Student: The target is a HotDog ACOT-type domain-containing protein from Actinomycetes, possibly just one domain: MTDEEKRVQQAALSRVELRKAIEAEMTSQTYTSASTAPEVTHRFLAKPTDVNWGGNVHGGTAMEWIDEAATSVTMAWSGERTVAVYAGGIRFYQPVHIGDLVEVTARLVRTDARSMGVMVHLRAGNPRERHDQLPLAIHASMTYMATDLDGQPLPARPFTPTTDEDKALHAHVVRLRALRAEYEPIPLVAPQQATVKMTD

The starting nanobody is: QVQLVESGGGLVQAGGTLKLSCAASGSLFSMALTAWYRQAPGKQRELVASINIFGRTDYADSVKGRFTISKDNAENTLYLRMNSLKPEDTAVYYCKALRFRGGDFYEYWGQGTQVTVSS

A model of the two together, with the target as the first chain:
Amino acid sequence: MTDEEKRVQQAALSRVELRKAIEAEMTSQTYTSASTAPEVTHRFLAKPTDVNWGGNVHGGTAMEWIDEAATSVTMAWSGERTVAVYAGGIRFYQPVHIGDLVEVTARLVRTDARSMGVMVHLRAGNPRERHDQLPLAIHASMTYMATDLDGQPLPARPFTPTTDEDKALHAHVVRLRALRAEYEPIPLVAPQQATVKMTD
Amino acid sequence: QVQLVESGGGLVQAGGTLKLSCAASGSLFSMALTAWYRQAPGKQRELVASINIFGRTDYADSVKGRFTISKDNAENTLYLRMNSLKPEDTAVYYCKALRFRGGDFYEYWGQGTQVTVSS
Repeated sequence: MTDEEKRVQQAALSRVELRKAIEAEMTSQTYTSASTAPEVTHRFLAKPTDVNWGGNVHGGTAMEWIDEAATSVTMAWSGERTVAVYAGGIRFYQPVHIGDLVEVTARLVRTDARSMGVMVHLRAGNPRERHDQLPLAIHASMTYMATDLDGQPLPARPFTPTTDEDKALHAHVVRLRALRAEYEPIPLVAPQQATVKMTD
Repeated sequence: QVQLVESGGGLVQAGGTLKLSCAASGSLFSMALTAWYRQAPGKQRELVASINIFGRTDYADSVKGRFTISKDNAENTLYLRMNSLKPEDTAVYYCKALRFRGGDFYEYWGQGTQVTVSS
């Protein structure tokens, strides 16, 4: 085995150990229906099976990670099962590469009568490089509902923003909703044109 | 107005397979949640499977590993593939779509299709 092959093997083993440590940290968190943080962070390495042919994580896989994190924070807040009902304000800043450390942070920012608004930041970067904060790759504004055993919407547990940061995020989401109303309705697309329909 | 029409029900022997379809007259693309429910005689209606805007699925414990929910945006159709059917799966199966618009939810139901599993 060459020195380069030894280094590659050792790097692969180190990534496995890191993933186990991250998974253990994630599973050690305790949630109750009455006491939750308005924020969760999921951390893991981007696996070889998560990538497209070019070595980048497929956008659909990234959206699953975003949905998982937002589901976690809304379940912790509501004490109920939750499901995504709207996704908007999605922006891709840069690709996620195989072997990147991924941090997906979901923060509750708004509630209304039967829905919960969540801001999600997905950060990714090479774990062997120094980062004060991993570079932002994706952000998304998500809406979730709590459901009963019959899959019906439940009242949302009210969230009141208290910190300056929470108030700023809340105001941002309210502004995004107002701006979306200016773009609707979006016309249907002819076969040679594509338009995204956005609803609030 | 969205109308949902189920098809594909019928009589099948235990261990058999059926594929239910739910055709929609309005776009399922914009639905927040689409789902299959069932109601056996003398029992309450129960959620069988659901699929959200991201394609994430959820299943009742009694059908996990045997049933698969899927959605075809091109055909505007929701499916339920039912494998390893048991007599206790005998029920009327209903398609449901939940629309989220204007901060509120709107619910649409199909008429139902009968599934009968003989021993």

Where does it sit?

Tutor: Numbering each chain sequentially, CDR2 meets the target's strand around V83 to Y86 and the helix carrying D67 and E68. CDR3 lies against target V85, R114 and M145. All structures and binding changes here are computed predictions, not measurements.

Student: What does L33D/F54I/L98P/F100L do?

Tutor: Predicted affinity is far lower, with no reliable pose. In the parent sequence, binder F54 nestles against target M63, A84 and M142, L98 against M145, and F100 against V85 and Y86. Disturbing these hydrophobic contacts together may be too much.

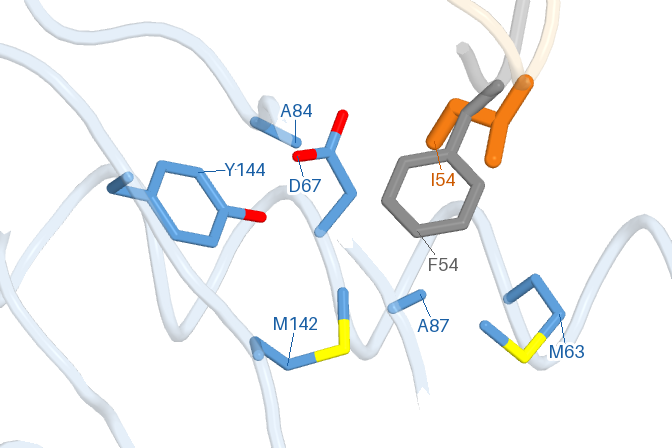
F54I laid onto the earlier pose near target M63, A84 and M142, with the old side chain gray, the new orange and target residues blue. Each close-up shows one of several predicted models, with close polar atoms joined by dashes; the description keeps to bonds found in a majority of the models.

Student: And I53P/F54L/F100N/F105W?

Tutor: It comes out far behind in the prediction, again without a trustworthy pose. All these binder residues touch the target's A84 to A87 stretch, and F105 also meets R114, M145 and P153. No single swap can be blamed.

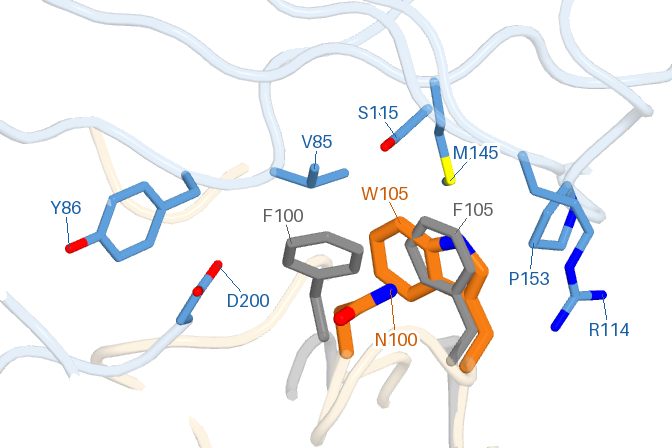
F105W and F100N laid onto the earlier pose near target V85, Y86 and M145.

Student: What about L33V/D58Y/G103D?

Tutor: It is predicted to be highly damaging, and its placement is uncertain. Binder L33 and G103 only graze the target, but tyrosine cannot keep D58's salt bridge to target R81.

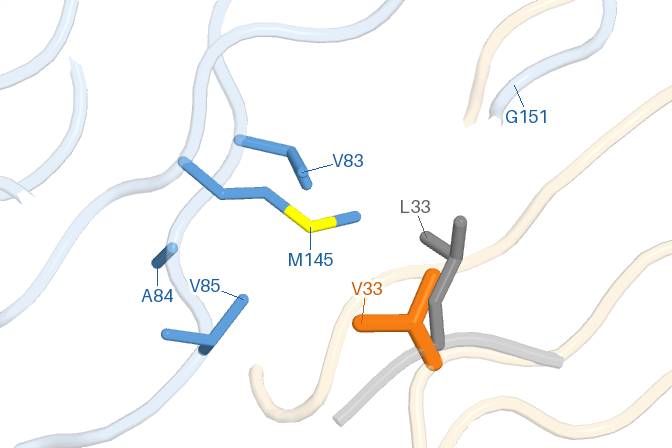
L33V laid onto the earlier pose near target V83, V85 and M145.

Student: G103S alone?

Tutor: It is predicted to be deleterious, with no dependable pose. Binder G103 merely brushes target D112, so contacts don't explain this. CDR3 may need glycine's flexibility.

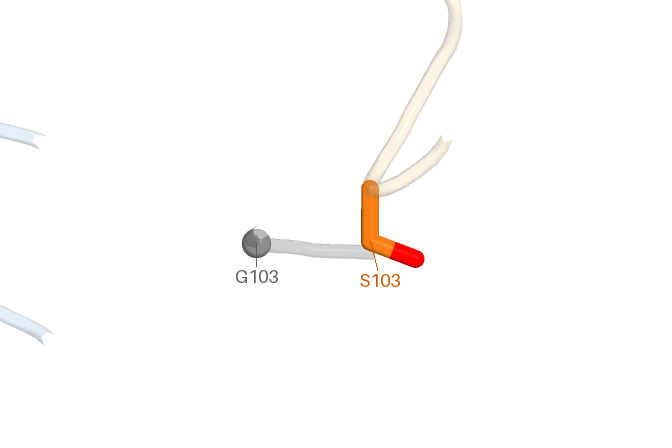
G103S, with no target residue close enough to be drawn.

Student: How does R56K/D58Q/L98V fare?

Tutor: Predicted affinity is lower, and the pose is unresolved. Binder R56 pairs with target D67 and E68 in the parent sequence. Lysine keeps the charge with less reach, glutamine drops the charge facing target R81, and valine may fall short of target M145.

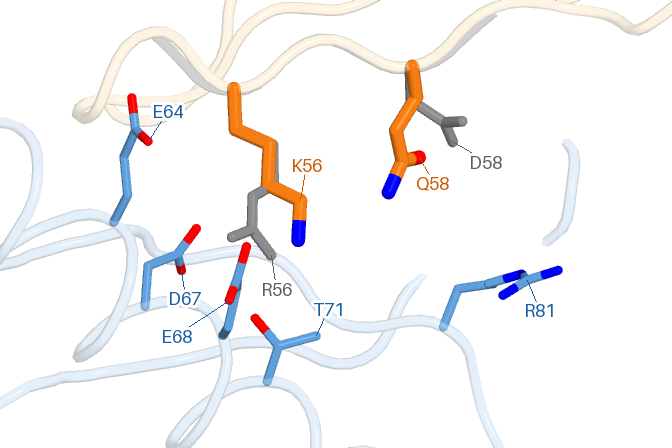
R56K and D58Q near target D67, E68 and R81.

Student: And D58R?

Tutor: This mutant comes out behind in the prediction, lacking a credible pose. A positive charge replaces the acid paired with target R81, so repulsion is plausible.

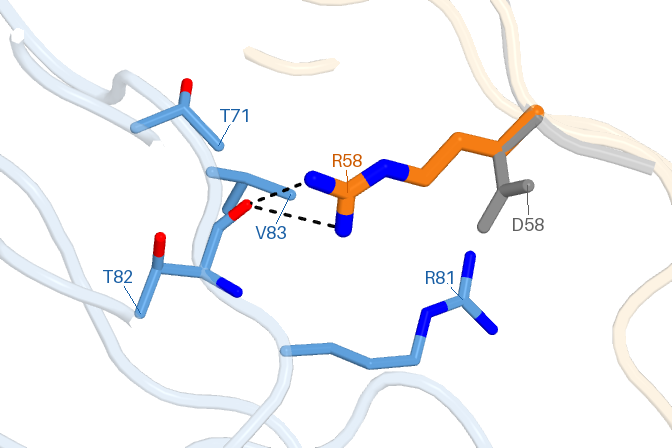
D58R near target R81, T82 and V83.

Student: What happens with N52S/F54E/L98N/E107I?

Tutor: Predicted affinity is much lower, with no settled pose. Binder 54 becomes an acid beside target D67, and 98 turns polar beside target M145, both likely mismatches. Isoleucine also cannot make E107's hydrogen bond to target Q152.

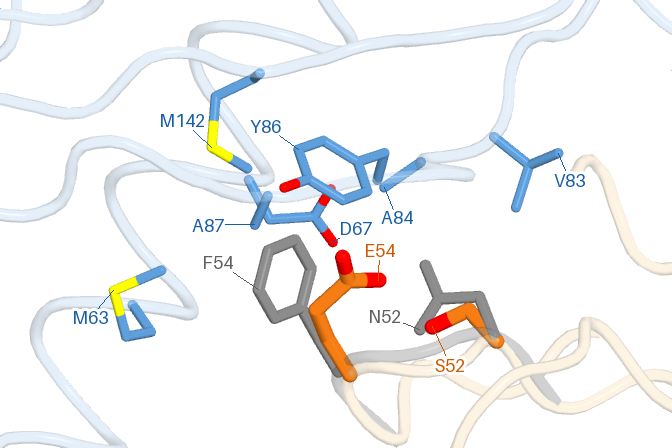
F54E and N52S laid onto the earlier pose near target M63, D67 and V83.

Student: F100N by itself?

Tutor: It is predicted to be advantageous and joins the parent sequence. The ring's contacts with target Y86, S115 and T143 go, but asparagine keeps V85 and hydrogen-bonds to R180. The pose shifts, adding hydrogen bonds from binder N52 to target D67 and binder G102 to target E184. The gain may owe much to that repositioning.

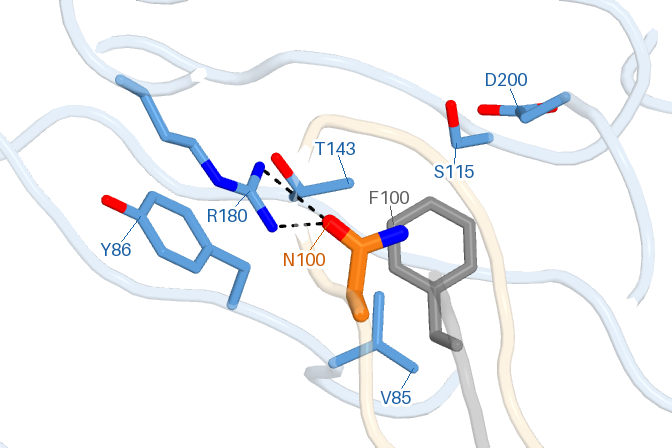
F100N near target V85, Y86 and R180.

Student: What about N100Y/R101S/D104E?

Tutor: Predicted affinity is higher, and all three swaps carry forward. Binder Y100 gives up the bonds to target R180 but covers V85, Y86, S115 and T143, and hydrogen-bonds to D200. Binder G103 also pairs with D200, backbone to backbone. S101 makes no lasting contact, and E104 touches target K197 without the old salt bridge. Tyrosine, offering both ring and hydroxyl, looks helpful but isn't isolated here.

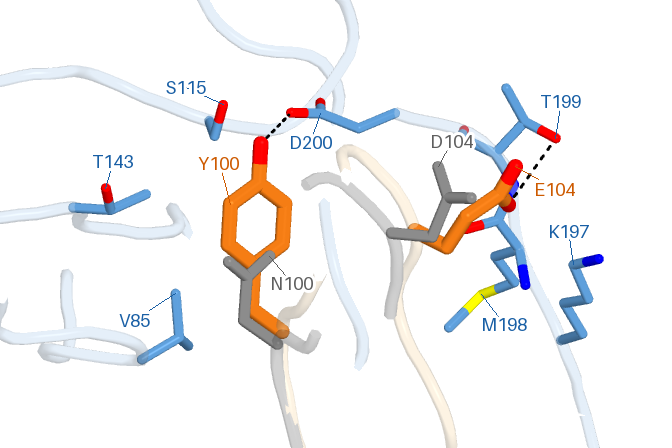
N100Y and D104E near target V85, K197 and D200.

Student: And S27M/L33N/I53F/Y108L?

Tutor: It is predicted to be strongly deleterious. Binder 33 trades hydrophobic contact with target V83 for a hydrogen bond to A84's backbone, and 108 loses target V189. Binder F53 adds target A87, while M27 makes no steady contact. The new contacts apparently don't compensate.

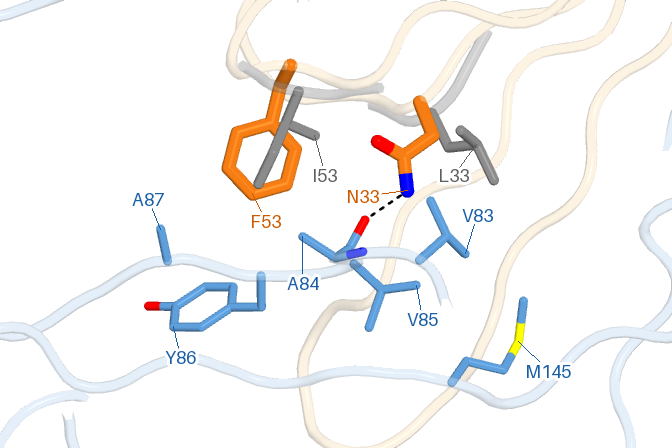
I53F and L33N near target V83, A84 and A87.

Student: How about R56V/K96R/Y108S?

Tutor: It falls far behind in the prediction. Valine forfeits binder R56's salt bridge to target D67 and hydrogen bond to T71, and serine abandons target V189 and A194. Binder R96 bonds to target G151's backbone, but the pose moves and Y100 loses target D200.

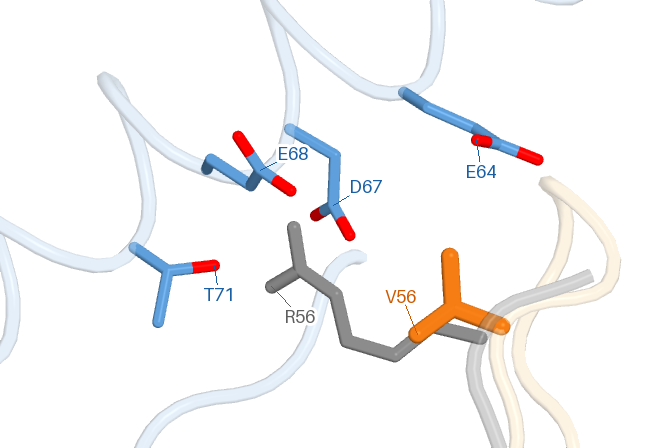
R56V near target D67, E68 and T71.

Student: F54L on its own?

Tutor: It is predicted to be neutral, so the parent sequence stands. Leucine keeps target D67, A84 and M142 while losing M63 and A87. This pocket seems not to require a ring.

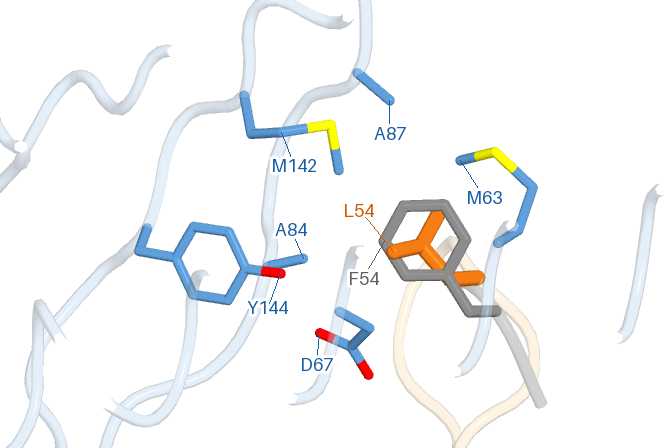
F54L near target D67, A84 and M142.

Student: What does M31I/L98F/Y100F/E104D do?

Tutor: Predicted affinity drops sharply. In a shifted pose, binder I31 and F98 make no stable contact, F100 retains only target Y86, and D104 leaves target K197 for R114. Binder G103 and F105 lose their backbone pairing with target D200 and M198, suggesting a weaker hold on the target's C-terminal tail.

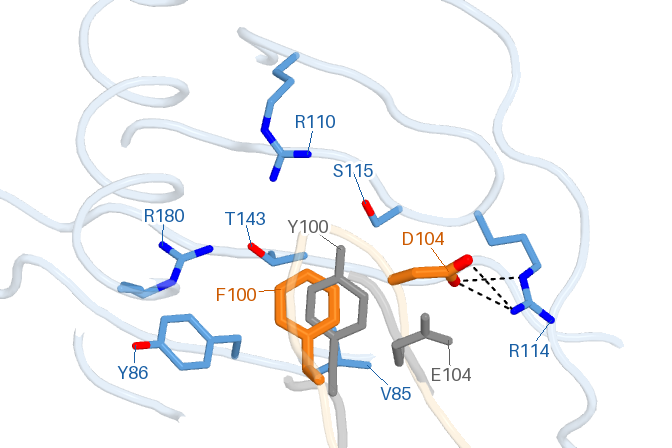
Y100F and E104D near target V85, Y86 and R114.

Student: And I53P/F54L/E107I/Y108W?

Tutor: It is predicted to be beneficial and becomes the parent sequence. Binder W108 gives up target V189 but spreads over Q192 to A194, hydrogen-bonding to Q193's backbone. I107 keeps the backbone pairing with target T195 and V196, which needs no acidic side chain. P53 still touches target A84 and V85, and L54 occupies the M63 and M142 pocket. Binder R45 and K96 gain bonds to target D150.

I53P and F54L also appear in an earlier losing mutant, so their companions or the background probably matter.

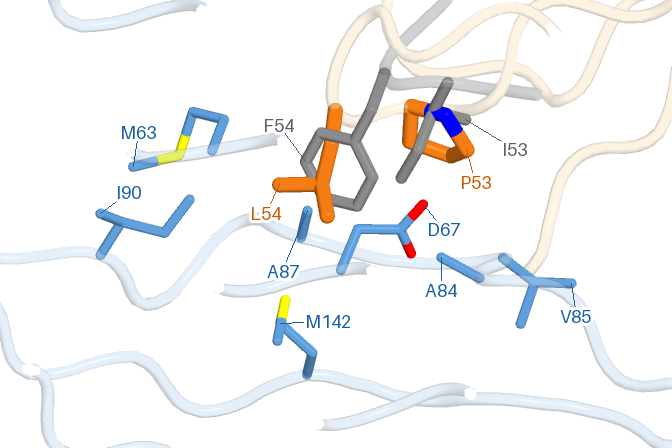
F54L and I53P near target M63, A84, V85 and M142.

Student: What about Y100M?

Tutor: It is predicted to be damaging. Methionine still reaches target T143 and D200 but loses V85, S115 and the hydrogen bond to D200. This supports a role for tyrosine's ring, its hydroxyl or both.

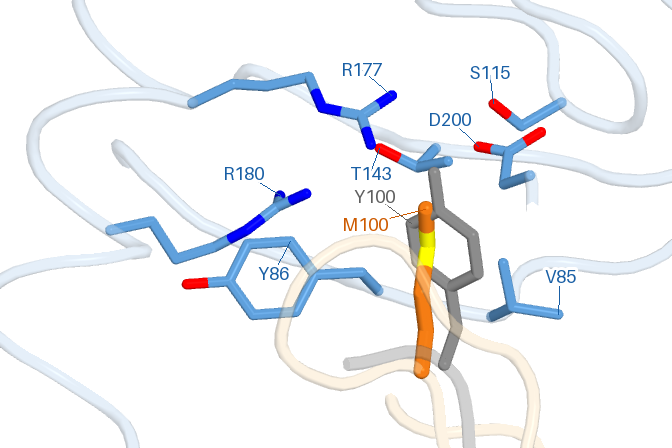
Y100M near target V85, T143 and D200.

Student: How does P53I/Y100F/S101R/I107D do?

Tutor: It comes out well behind in the prediction. The nanobody relocates, with I53 at target G79 and F100 at target E68, T71 and M75. Binder D107 loses the pairing with target T195 and V196, perhaps because aspartate suits strands poorly. R101 finds no steady partner.

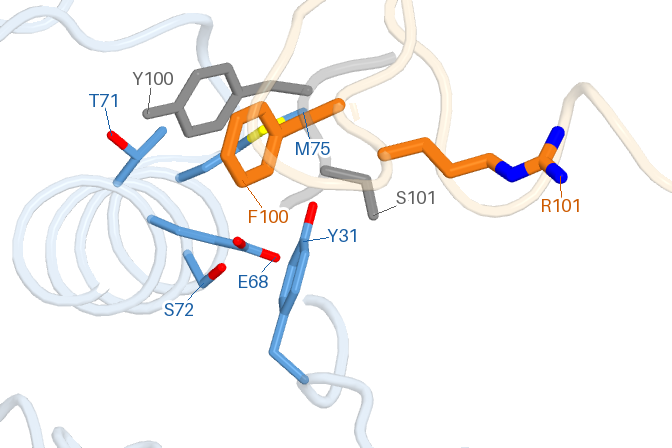
Y100F and S101R near target E68, T71 and M75, with the old binder laid onto the new pose.

Student: And M31G?

Tutor: It is predicted to be tolerated, with no real gain, and is not kept. Either residue only skims target V85, so this CDR1 side chain probably contributes little.

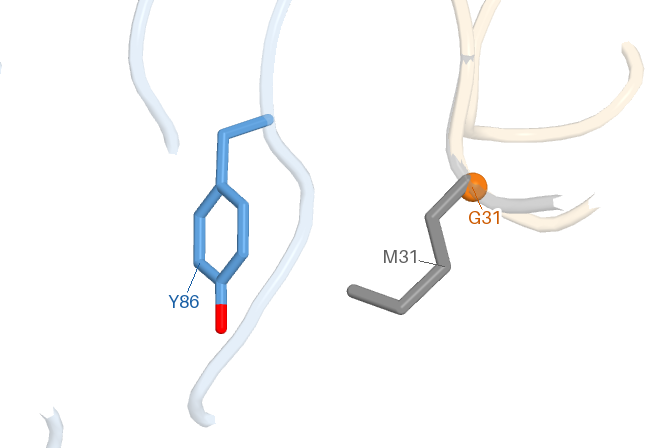
M31G near target Y86.

Student: What about L54F/Y100F/E104D/W108Y?

Tutor: Predicted affinity is far lower, and no convincing pose emerges. Each swap restores a starting residue. Binder Y100, E104 and W108 hold target D200, K197 and Q193 in the parent sequence. Since F and L are earlier predicted to be interchangeable at 54, I suspect the CDR3 swaps.

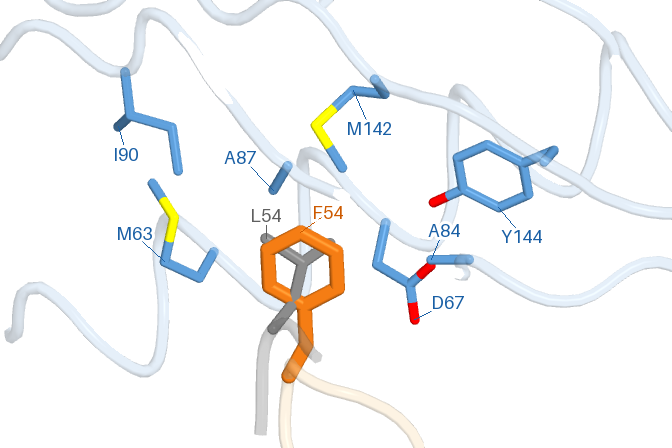
L54F near target M63, A87 and M142.

Student: Which design is best overall?

Tutor: The one carrying I53P/F54L/F100Y/R101S/D104E/E107I/Y108W, which is far ahead of the start in the prediction and has a confidently modelled interface: QVQLVESGGGLVQAGGTLKLSCAASGSLFSMALTAWYRQAPGKQRELVASINPLGRTDYADSVKGRFTISKDNAENTLYLRMNSLKPEDTAVYYCKALRYSGGEFYIWWGQGTQVTVSS

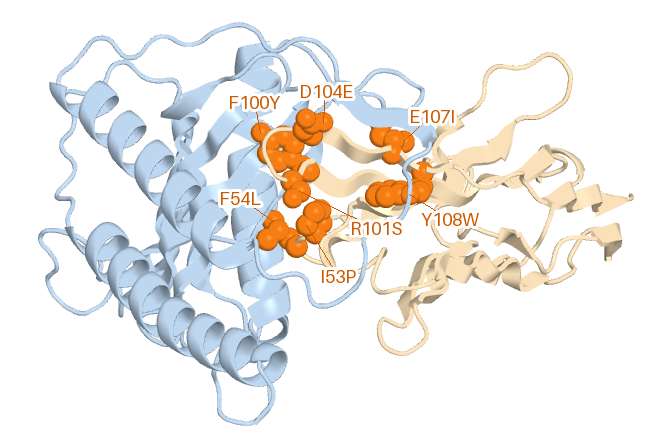
The final complex, with the target pale blue, the binder pale orange and side chains that differ from the start as orange spheres.

Student: So what does this target want from a binder?

Tutor: In CDR2, the predictions favor leucine or phenylalanine at 54 for the target's M63 and M142 pocket, with N52 and a positive R56 facing target D67. Hydrophobic L33, L98 and F105 cover target V83, V85 and M145, while basic R45 and K96 meet target D150.

They also favor a CDR3 that runs along the target's tail, pairing backbones at binder 103, 105 and 107. That goes with tyrosine at 100 for target V85 and D200, an acid at 104 for K197, and a large aromatic at 108 for Q192 to A194.

They disfavor serine at 103 and arginine at 58, judged on the starting design, and methionine replacing Y100. Polar residues at 33, 54 or 98, a small residue at 56 and a return to F100 also look unfavorable, though that evidence comes only from combined swaps.